Student: The target is the major tropism determinant N-terminal domain-containing protein, or a domain of it: MTTQVQFRKGTTPEHALFTGAVAEITVDTDKRTAVVHDGSDAGGFELQRARWEVVNANGNLSCGLRYLIDTSSSSLTLQMPYESAGIIPHVGDMLELVDFKATWGINNVILTTSGGQQFLNKFGNIDPEFVLDVTGLYVQFIWDGTYWRILA

The starting design is a 63-residue minibinder: DPFDTIRGILDYNPDKDGNLTPKRVTIELDGEKMVFNAPGIVIKKKDISKDSDENAVVTILDQ

Structure prediction before any mutation:
């Protein structure tokens, strides 16, 4: 079923200072994304778009997004979400990455953090960085409250 | 209210009590149609209102 809804909208800076109501949806007009709120975390949490996002330069990743990571020109260093403008990880929040150019084995992806968060792999190893070096891989990372867990 | 509003479309499953479980959110901004998955939230019947054109307007009132 469908209905029309009036969503509050604002810029990314306006969202960074805004604490929305529980289950409120707002629109970030700079990022062109929808944001869900929990009544306590300023900036809220971005909803996953139905479209995958292309990344071909160093930068920051966000929860709830799906990424096409293009390392055809160079290795990339990408920062995992950490209290960035409008995005705060909660237990079960996730993001997805895929090597759609088949180049991660040649030009790696290096995942970093800004606040000392660490990665936990399926063997129980804990590291401050995670290297994606398998050509053609699809991976998912899930925040468990303490670690970024990989699901491949 | 410091924010203006934008009209969107909510695709949802209603329950028997009139609460809504959103499946998809569609927003048109500057001629671009943006489609989002909206998993895991429930909009309570008390938070639903209608405008003068009989469109449902969701307003979340609890803080």
């Amino acid at each position: 079923m469908t209905t029309q809804v009036q969503f509050r909208k604002g810029t990314t800076p306006e969202h960074a200072l805004f604490t929305g109501a529980v289950a409120e949806i707002t629109v970030d007009t700079d990022k062109r994304t929808a944001v869900v709120h929990d009544g306590s975390d300023a900036g809220g949490f971005e909803l996953q778009r139905a479209r995958w996002e292309v990344v071909n330069a160093n930068g920051n990743l966000s929860c709830g997004l799906r990424y096409l990571i293009d390392t055809s020109s160079s290795s990339l260093t990408l920062q995992m979400p950490y209290e960035s403008a409008g995005i705060i990880p909660h237990v079960g929040d996730m993001l997805e990455l895929v090597d759609f150019k088949a180049t991660w084995g040649i030009n790696n992806v290096i995942l970093t953090t800004s606040g000392g968060q660490q990665f936990l792999n399926k063997f129980g190893n804990i590291d401050p960085e995670f290297v994606l070096d398998v050509t053609g891989l699809y991976v998912q990372f899930i925040w468990d409250g303490t670690y970024w867990r990989i699901l491949a | 209210d410091p924010f203006d509003t934008i009209r969107g479309i909510l695709d949802y499953n209603p329950d028997k009590d009139g609460n809504l479980t959103p499946k998809r959110v569609t927003i048109e901004l500057d001629g671009e149609k943006m489609v989002f998955n909206a998993p895991g939230i429930v909009i309570k019947k008390k938070d639903i209102s209608k405008d003068s054109d009989e469109n449902a307007v969701v307003t979340i009132l609890d803080q």

How does it sit?

Tutor: The structures are modelled, so every effect on binding is a prediction, not a measurement. The binder's first strand pairs backbone to backbone with the target's Met1 to Lys9. Its second strand rests on target Phe7 and Val27, its third runs beside target Gln48 to Ala50, and its Phe3 lies against target Arg8, Lys9, Glu14, His15 and Phe18.

Student: Binder Met34, in the third strand, touches target Arg32. Does Met34Gln weaken or strengthen the association?

Tutor: It is predicted to strengthen it, and this becomes the working design. Gln34 trades that contact for a hydrogen bond to target Arg49. An amide probably suits these arginines better than a greasy side chain.

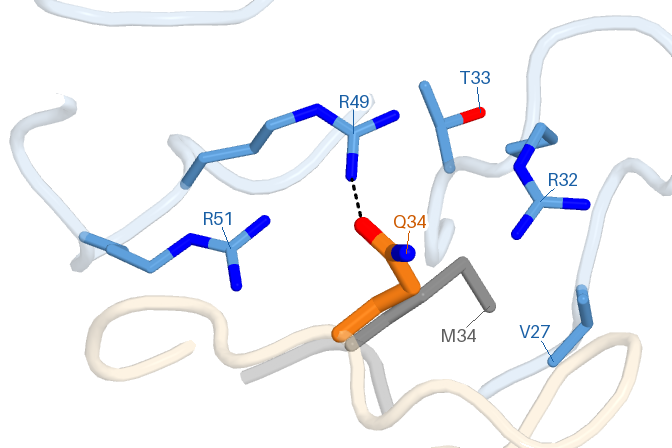
Met34Gln, with the old side chain gray, the new one orange, and target residues, including Arg32 and Arg49, blue. Only one of the repeated predictions is pictured each time, with dashes for its possible hydrogen bonds; a bond that most other predictions lack is treated as absent in the text.

Student: Binder Ile9, in the first strand, touches target Thr2, and loop residue Gln63 touches target Val22. Good or bad for binding: Ile9Leu/Gln63Asn?

Tutor: Very bad in the prediction, so both are dropped. No reliable placement emerges. Leucine favors strands less than isoleucine does, but either mutation could be responsible.

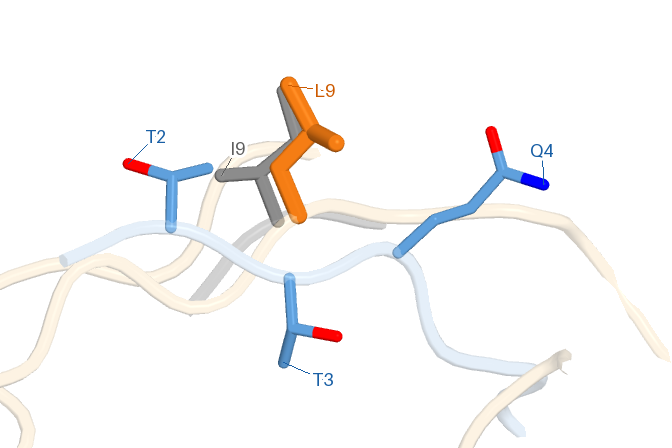
Ile9Leu beside target Thr2, Thr3 and Gln4.

Student: Binder Ile6 pairs with target Phe7 and touches target Lys9 and Val27, while loop residue Ile60 meets target Ala21 and Val22. How should Ile6Tyr/Ile60Met rank against the working design?

Tutor: Below it in predicted binding, so neither stays. The pose is uncertain. Tyrosine may crowd the paired strands, though its effect isn't isolated.

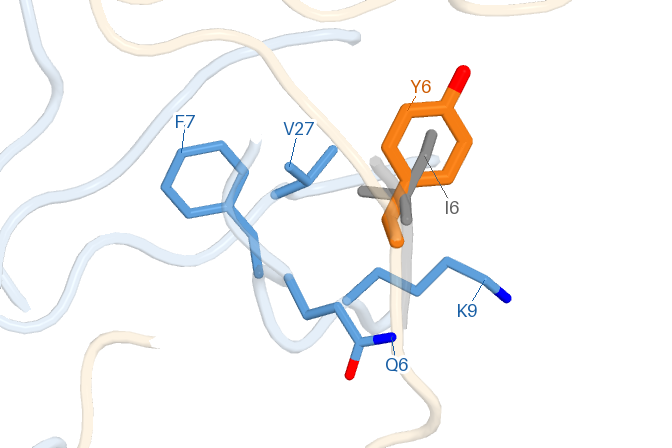
Ile6Tyr with target Phe7, Lys9 and Val27.

Student: Binder Phe36, in the third strand, lies against target Thr33, Ala34 and Leu47 to Arg49, and Ile9 against target Thr2. If the working design acquires Ile9Arg/Phe36Tyr, which way would binding move?

Tutor: Downward, the prediction says, and the pair is discarded. Without a dependable pose, contacts can't explain why.

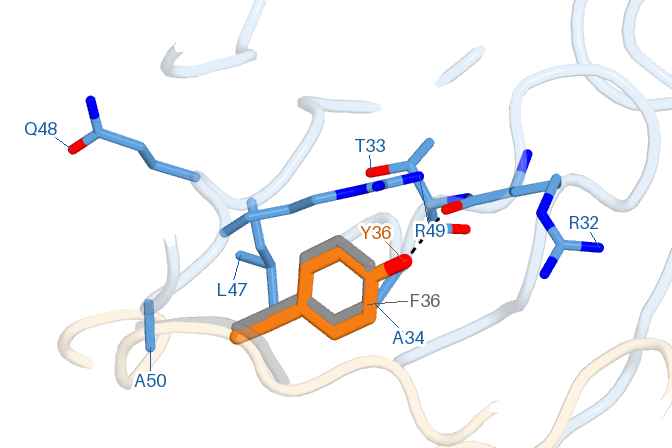
Phe36Tyr among target Thr33, Ala34, Leu47 and Arg49.

Student: Binder Pro2, in the opening loop, has no lasting target contact, and Ile9 still meets target Thr2. Will Pro2Leu/Ile9Thr let the binder engage more strongly?

Tutor: Yes, more strongly as modelled, and both are kept. Leu2 covers target Arg8, Lys9, Glu14, His15, Phe18 and Thr26, largely the patch where binder Phe3 starts out. Thr9 keeps target Thr2 and hydrogen-bonds to target Gln4. Burying leucine, adding the polar bond, or both may help.

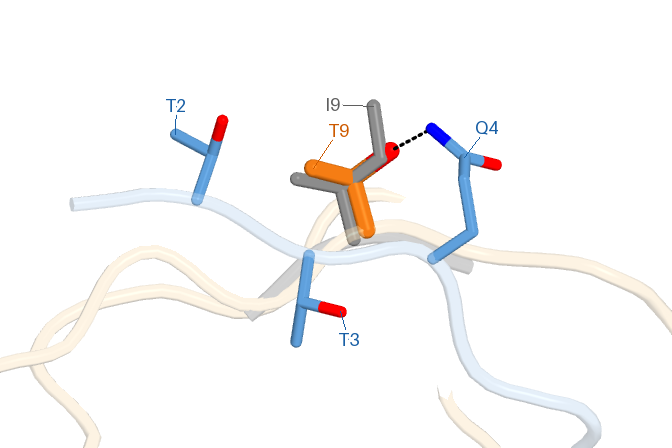
Ile9Thr beside target Thr2, Thr3 and Gln4.

Student: Binder Tyr12, in the first strand, pairs with target Met1 and lies along target Met1 to Thr3. Does Tyr12Phe weaken or strengthen the association?

Tutor: It weakens predicted binding greatly, so tyrosine stays. The variant finds no convincing position. Only the hydroxyl is removed, which suggests it matters, although the contacts don't show how.

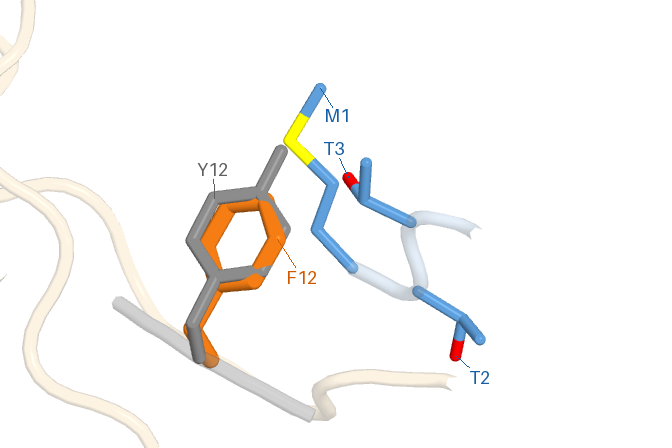
Tyr12Phe beside target Met1, Thr2 and Thr3.

Student: Binder Ile6 pairs with target Phe7 and touches target Lys9 and Val27; loop residue Asn55 has no regular target partner. Good or bad: Ile6Ala/Asn55Pro?

Tutor: Good for predicted binding, and both carry forward. Ala6 keeps the pairing and target Lys9, though not target Val27 in this model. Pro55 stays off the interface. A small residue seems sufficient at 6, and proline may stiffen its loop, but the credit can't be divided.

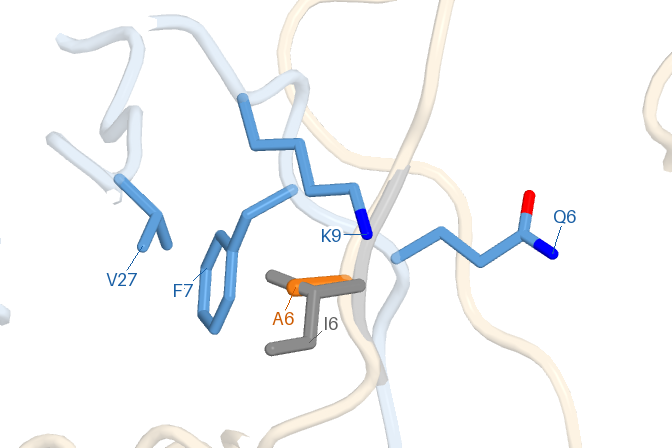
Ile6Ala with target Phe7, Lys9 and Val27.

Student: In the binder's loops, Asn37 hydrogen-bonds to target Gln48 and touches target Ala50, while Asp62 bonds to target Thr3 and Gln4. Where should Asn37Pro/Asp62Gln rank?

Tutor: Far below the working design in computed binding, so it is rejected. Pro37 retains only target Ala50, and Gln62 loses its hold. Proline has no backbone NH to donate, and glutamine is longer than aspartate and uncharged, so both plausibly cost hydrogen bonds.

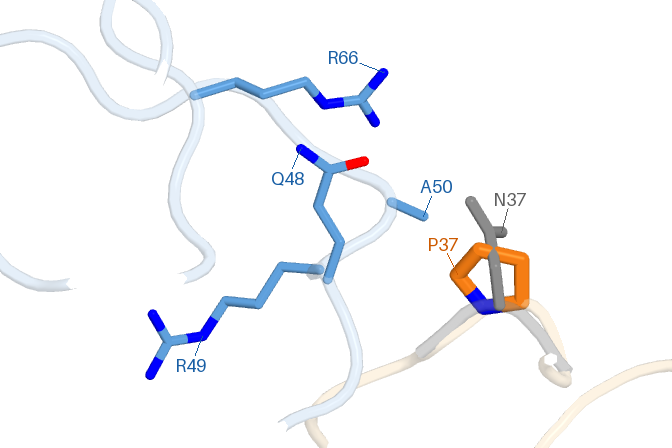
Asn37Pro near target Gln48, Arg49 and Ala50.

Student: Binder Gln34 hydrogen-bonds to target Arg49. If this round restores methionine with Gln34Met, which way would binding move?

Tutor: Sharply downward in the prediction, so glutamine remains. Met34 touches target Arg32 and Arg49 without that hydrogen bond, supporting the idea that polar bonding matters more here than packing.

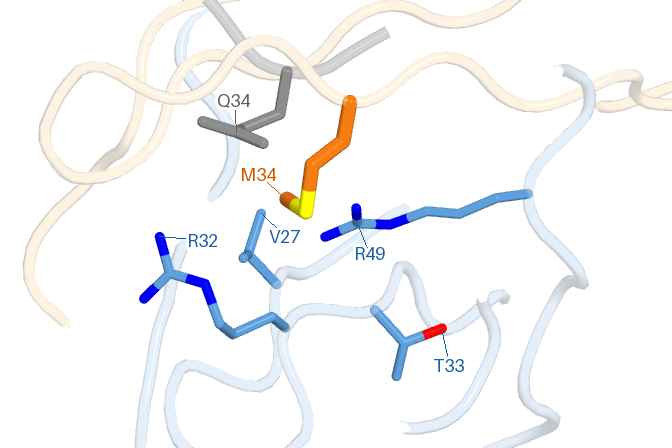
Gln34Met near target Arg32 and Arg49.

Student: Binder Phe36 still nestles among target Thr33, Ala34 and Leu47 to Arg49. Will Phe36Tyr alone give stronger engagement?

Tutor: No, much weaker binding is predicted, and Phe36 stays. No trustworthy pose appears. Perhaps this site has no room or partner for the added hydroxyl.

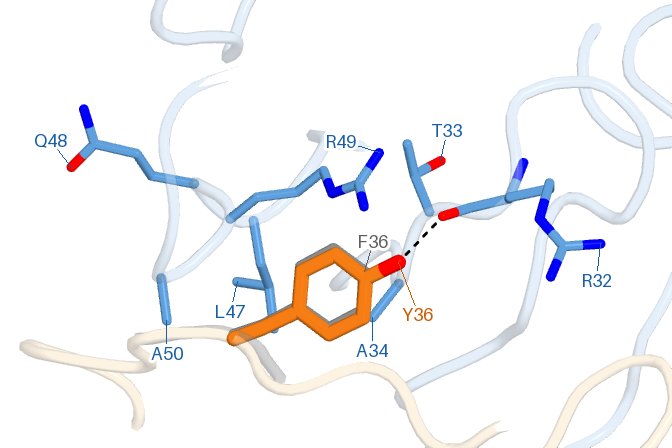
Phe36Tyr with target Thr33, Ala34 and Leu47 to Ala50.

Student: Binder Arg7, in the first strand, grazes target Gln4 and Val5, and Gln34 bonds to target Arg49. Does Arg7Ser/Gln34Trp weaken or strengthen the association?

Tutor: It weakens it severely, as modelled, and neither is kept. Ser7 hydrogen-bonds to target Gln6, while Trp34 abandons target Arg49 for target Val27, Arg32 and Thr33. The binder shifts, and its Val25 leaves target Phe7. The bulky indole may drive that rearrangement.

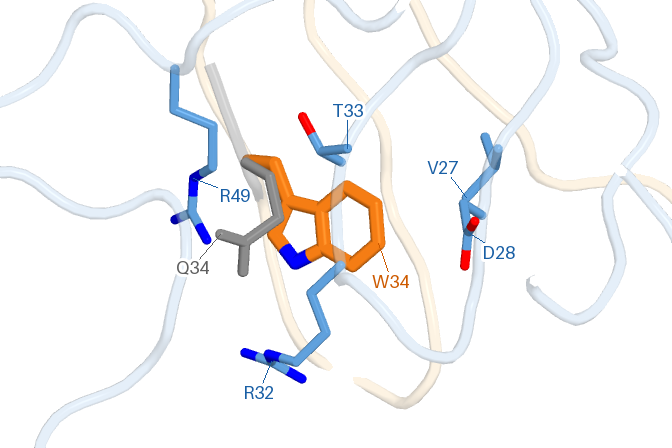
Gln34Trp among target Val27, Arg32, Thr33 and Arg49.

Student: Binder loop residues Phe3 and Glu54 currently make no consistent target contact. Good or bad: Phe3Tyr/Glu54Asn?

Tutor: Good, by prediction, and both join the working design. Tyr3 only brushes target Lys9, and Asn54 remains unengaged. Elsewhere, binder Ile27 gains target Thr33 and binder Thr59 gains target Gln6. The mutated residues' own contacts don't explain the improvement.

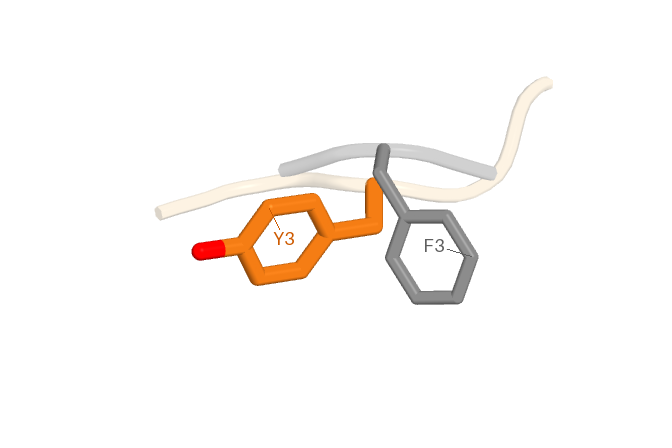
Phe3Tyr, with no target residue near enough to draw.

Student: Binder Ala6 pairs with target Phe7 and now touches both target Lys9 and Val27; Asp62 bonds to target Thr3 and Gln4. How should Ala6Phe/Asp62Glu rank?

Tutor: Far below the working design in predicted binding, so both go. Phe6 keeps the packing but loses the backbone bond, and Glu62 disengages. The ring may pry the strands apart, and glutamate may be too long despite keeping the charge.

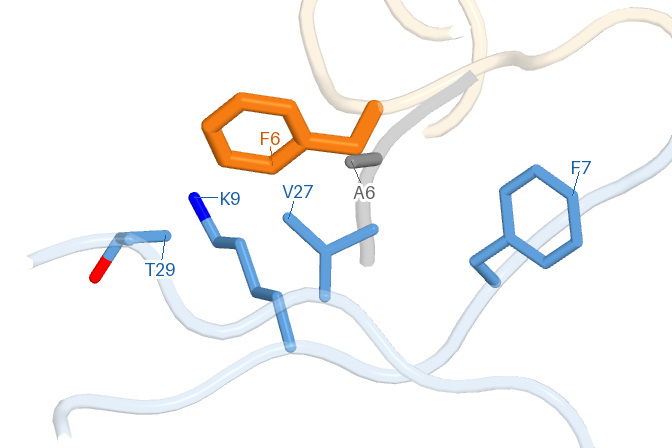
Ala6Phe with target Phe7, Lys9 and Val27.

Student: Binder Asp1 forms a salt bridge with target Arg8, and Tyr12 lies along target Met1 to Thr3. With Asp1Glu/Tyr12Phe, where would binding move?

Tutor: A steep fall is expected, so the working design stands. Glu1 loses the bridge and merely skims target Glu14 and Phe18. Phe12 keeps its backbone pairing but loses target Thr2. Since Tyr12Phe is damaging alone, Asp1Glu's share is unclear.

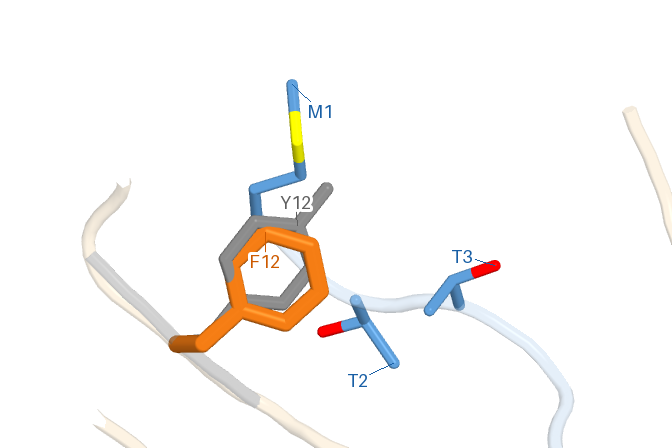
Tyr12Phe alongside target Met1 to Thr3.

Student: Binder Leu10, in the first strand, pairs with target Thr3 and presses against target Val5 and Phe7. Will Leu10Ser let it engage more strongly?

Tutor: No, far less strongly in the prediction, so leucine stays. The binder can't be placed with confidence. Small, polar serine probably leaves those hydrophobic target side chains uncovered.

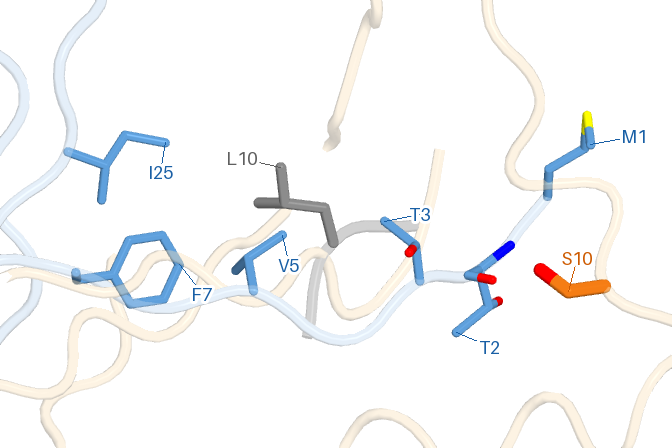
Leu10Ser, laid onto the earlier design's pose, near target Thr3, Val5 and Phe7.

Student: Binder Phe36 contacts target Thr33, Ala34 and Leu47 to Arg49, and Asn37 bonds to target Gln48. Does Phe36His/Asn37Tyr weaken or strengthen the association?

Tutor: It is predicted to weaken it, and is set aside. His36 keeps those neighbors and bonds to target Ala34's backbone. Tyr37 keeps the backbone pairing with target Gln48 but exchanges the other bond for one to target Ala50's backbone. Burying a more polar ring may cost more than new bonds repay, though either mutation could contribute.

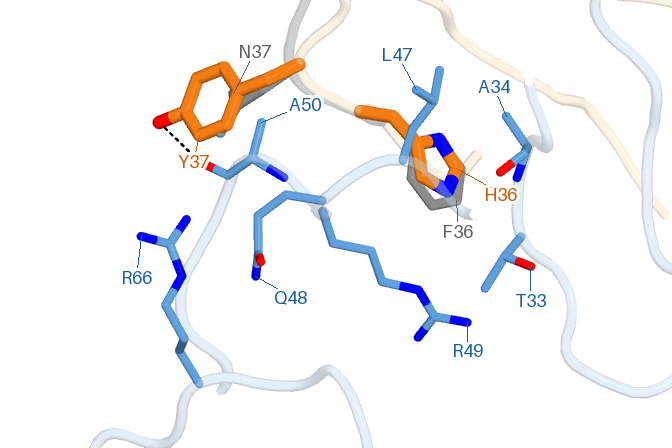
Phe36His/Asn37Tyr among target Ala34, Leu47, Gln48 and Ala50.

Student: Binder Ile27, in the second strand, touches target Phe7, Val27 and Thr33, and Gln34 bonds to target Arg49. How should Ile27Leu/Gln34Ser rank?

Tutor: Below the working design in modelled binding, so neither is adopted. Leu27 adds target Ala34 and Ser34 still bonds to target Arg49, but binder Asp11 and Leu29 lose contacts with target Thr2 and Thr29, respectively. Side-chain shape or reach may matter beyond keeping the arginine bond.

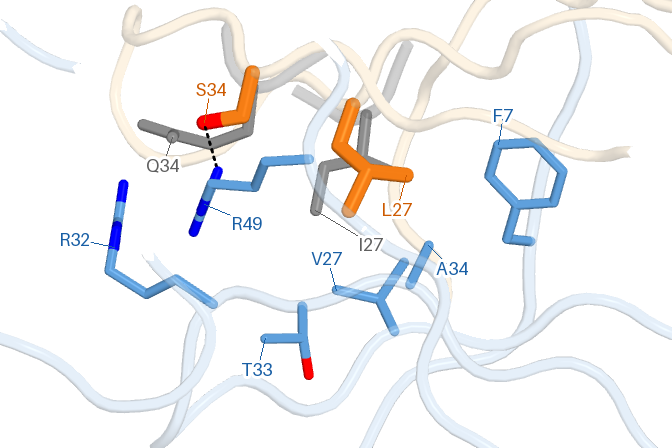
Ile27Leu/Gln34Ser with target Phe7, Val27, Ala34 and Arg49.

Student: Which design is best overall?

Tutor: The one carrying Pro2Leu/Phe3Tyr/Ile6Ala/Ile9Thr/Met34Gln/Glu54Asn/Asn55Pro, predicted to bind far better than the start, with a confidently modelled interface: DLYDTARGTLDYNPDKDGNLTPKRVTIELDGEKQVFNAPGIVIKKKDISKDSDNPAVVTILDQ

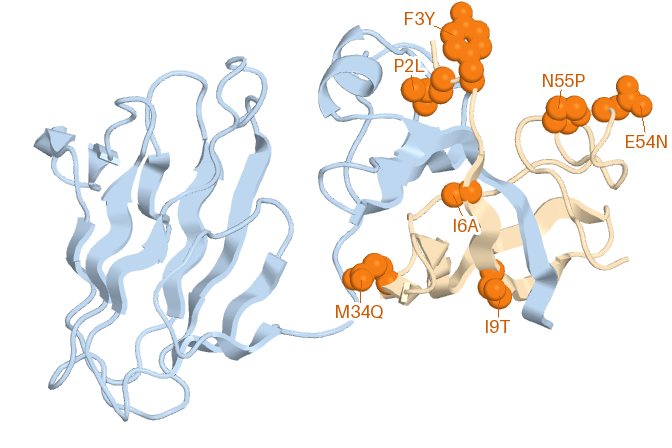
The final complex, with the target pale blue, the binder pale orange, and side chains that differ from the start as orange spheres.

Student: What does this target want from a binder?

Tutor: The predictions favor backbone pairing: binder residues 4 to 12 along the target's opening strand, 59 and 61 with target Gln6 and Gln4, and 35 and 37 with target Ala50 and Gln48.

Single mutations give the clearest side-chain preferences: hydrophobic Leu10 against target Val5 and Phe7, Tyr12 with its hydroxyl, Phe36 without one, and polar Gln34 reaching target Arg49. Paired mutations more tentatively favor leucine at binder position 2, a small residue at 6, threonine at 9, isoleucine at 27, and short hydrogen-bonding side chains in Asn37 and Asp62.

They argue against large rings at binder positions 6 and 34, proline at 37 where the backbone pairs, and longer side chains at 62. Extra contacts alone don't ensure better predicted binding.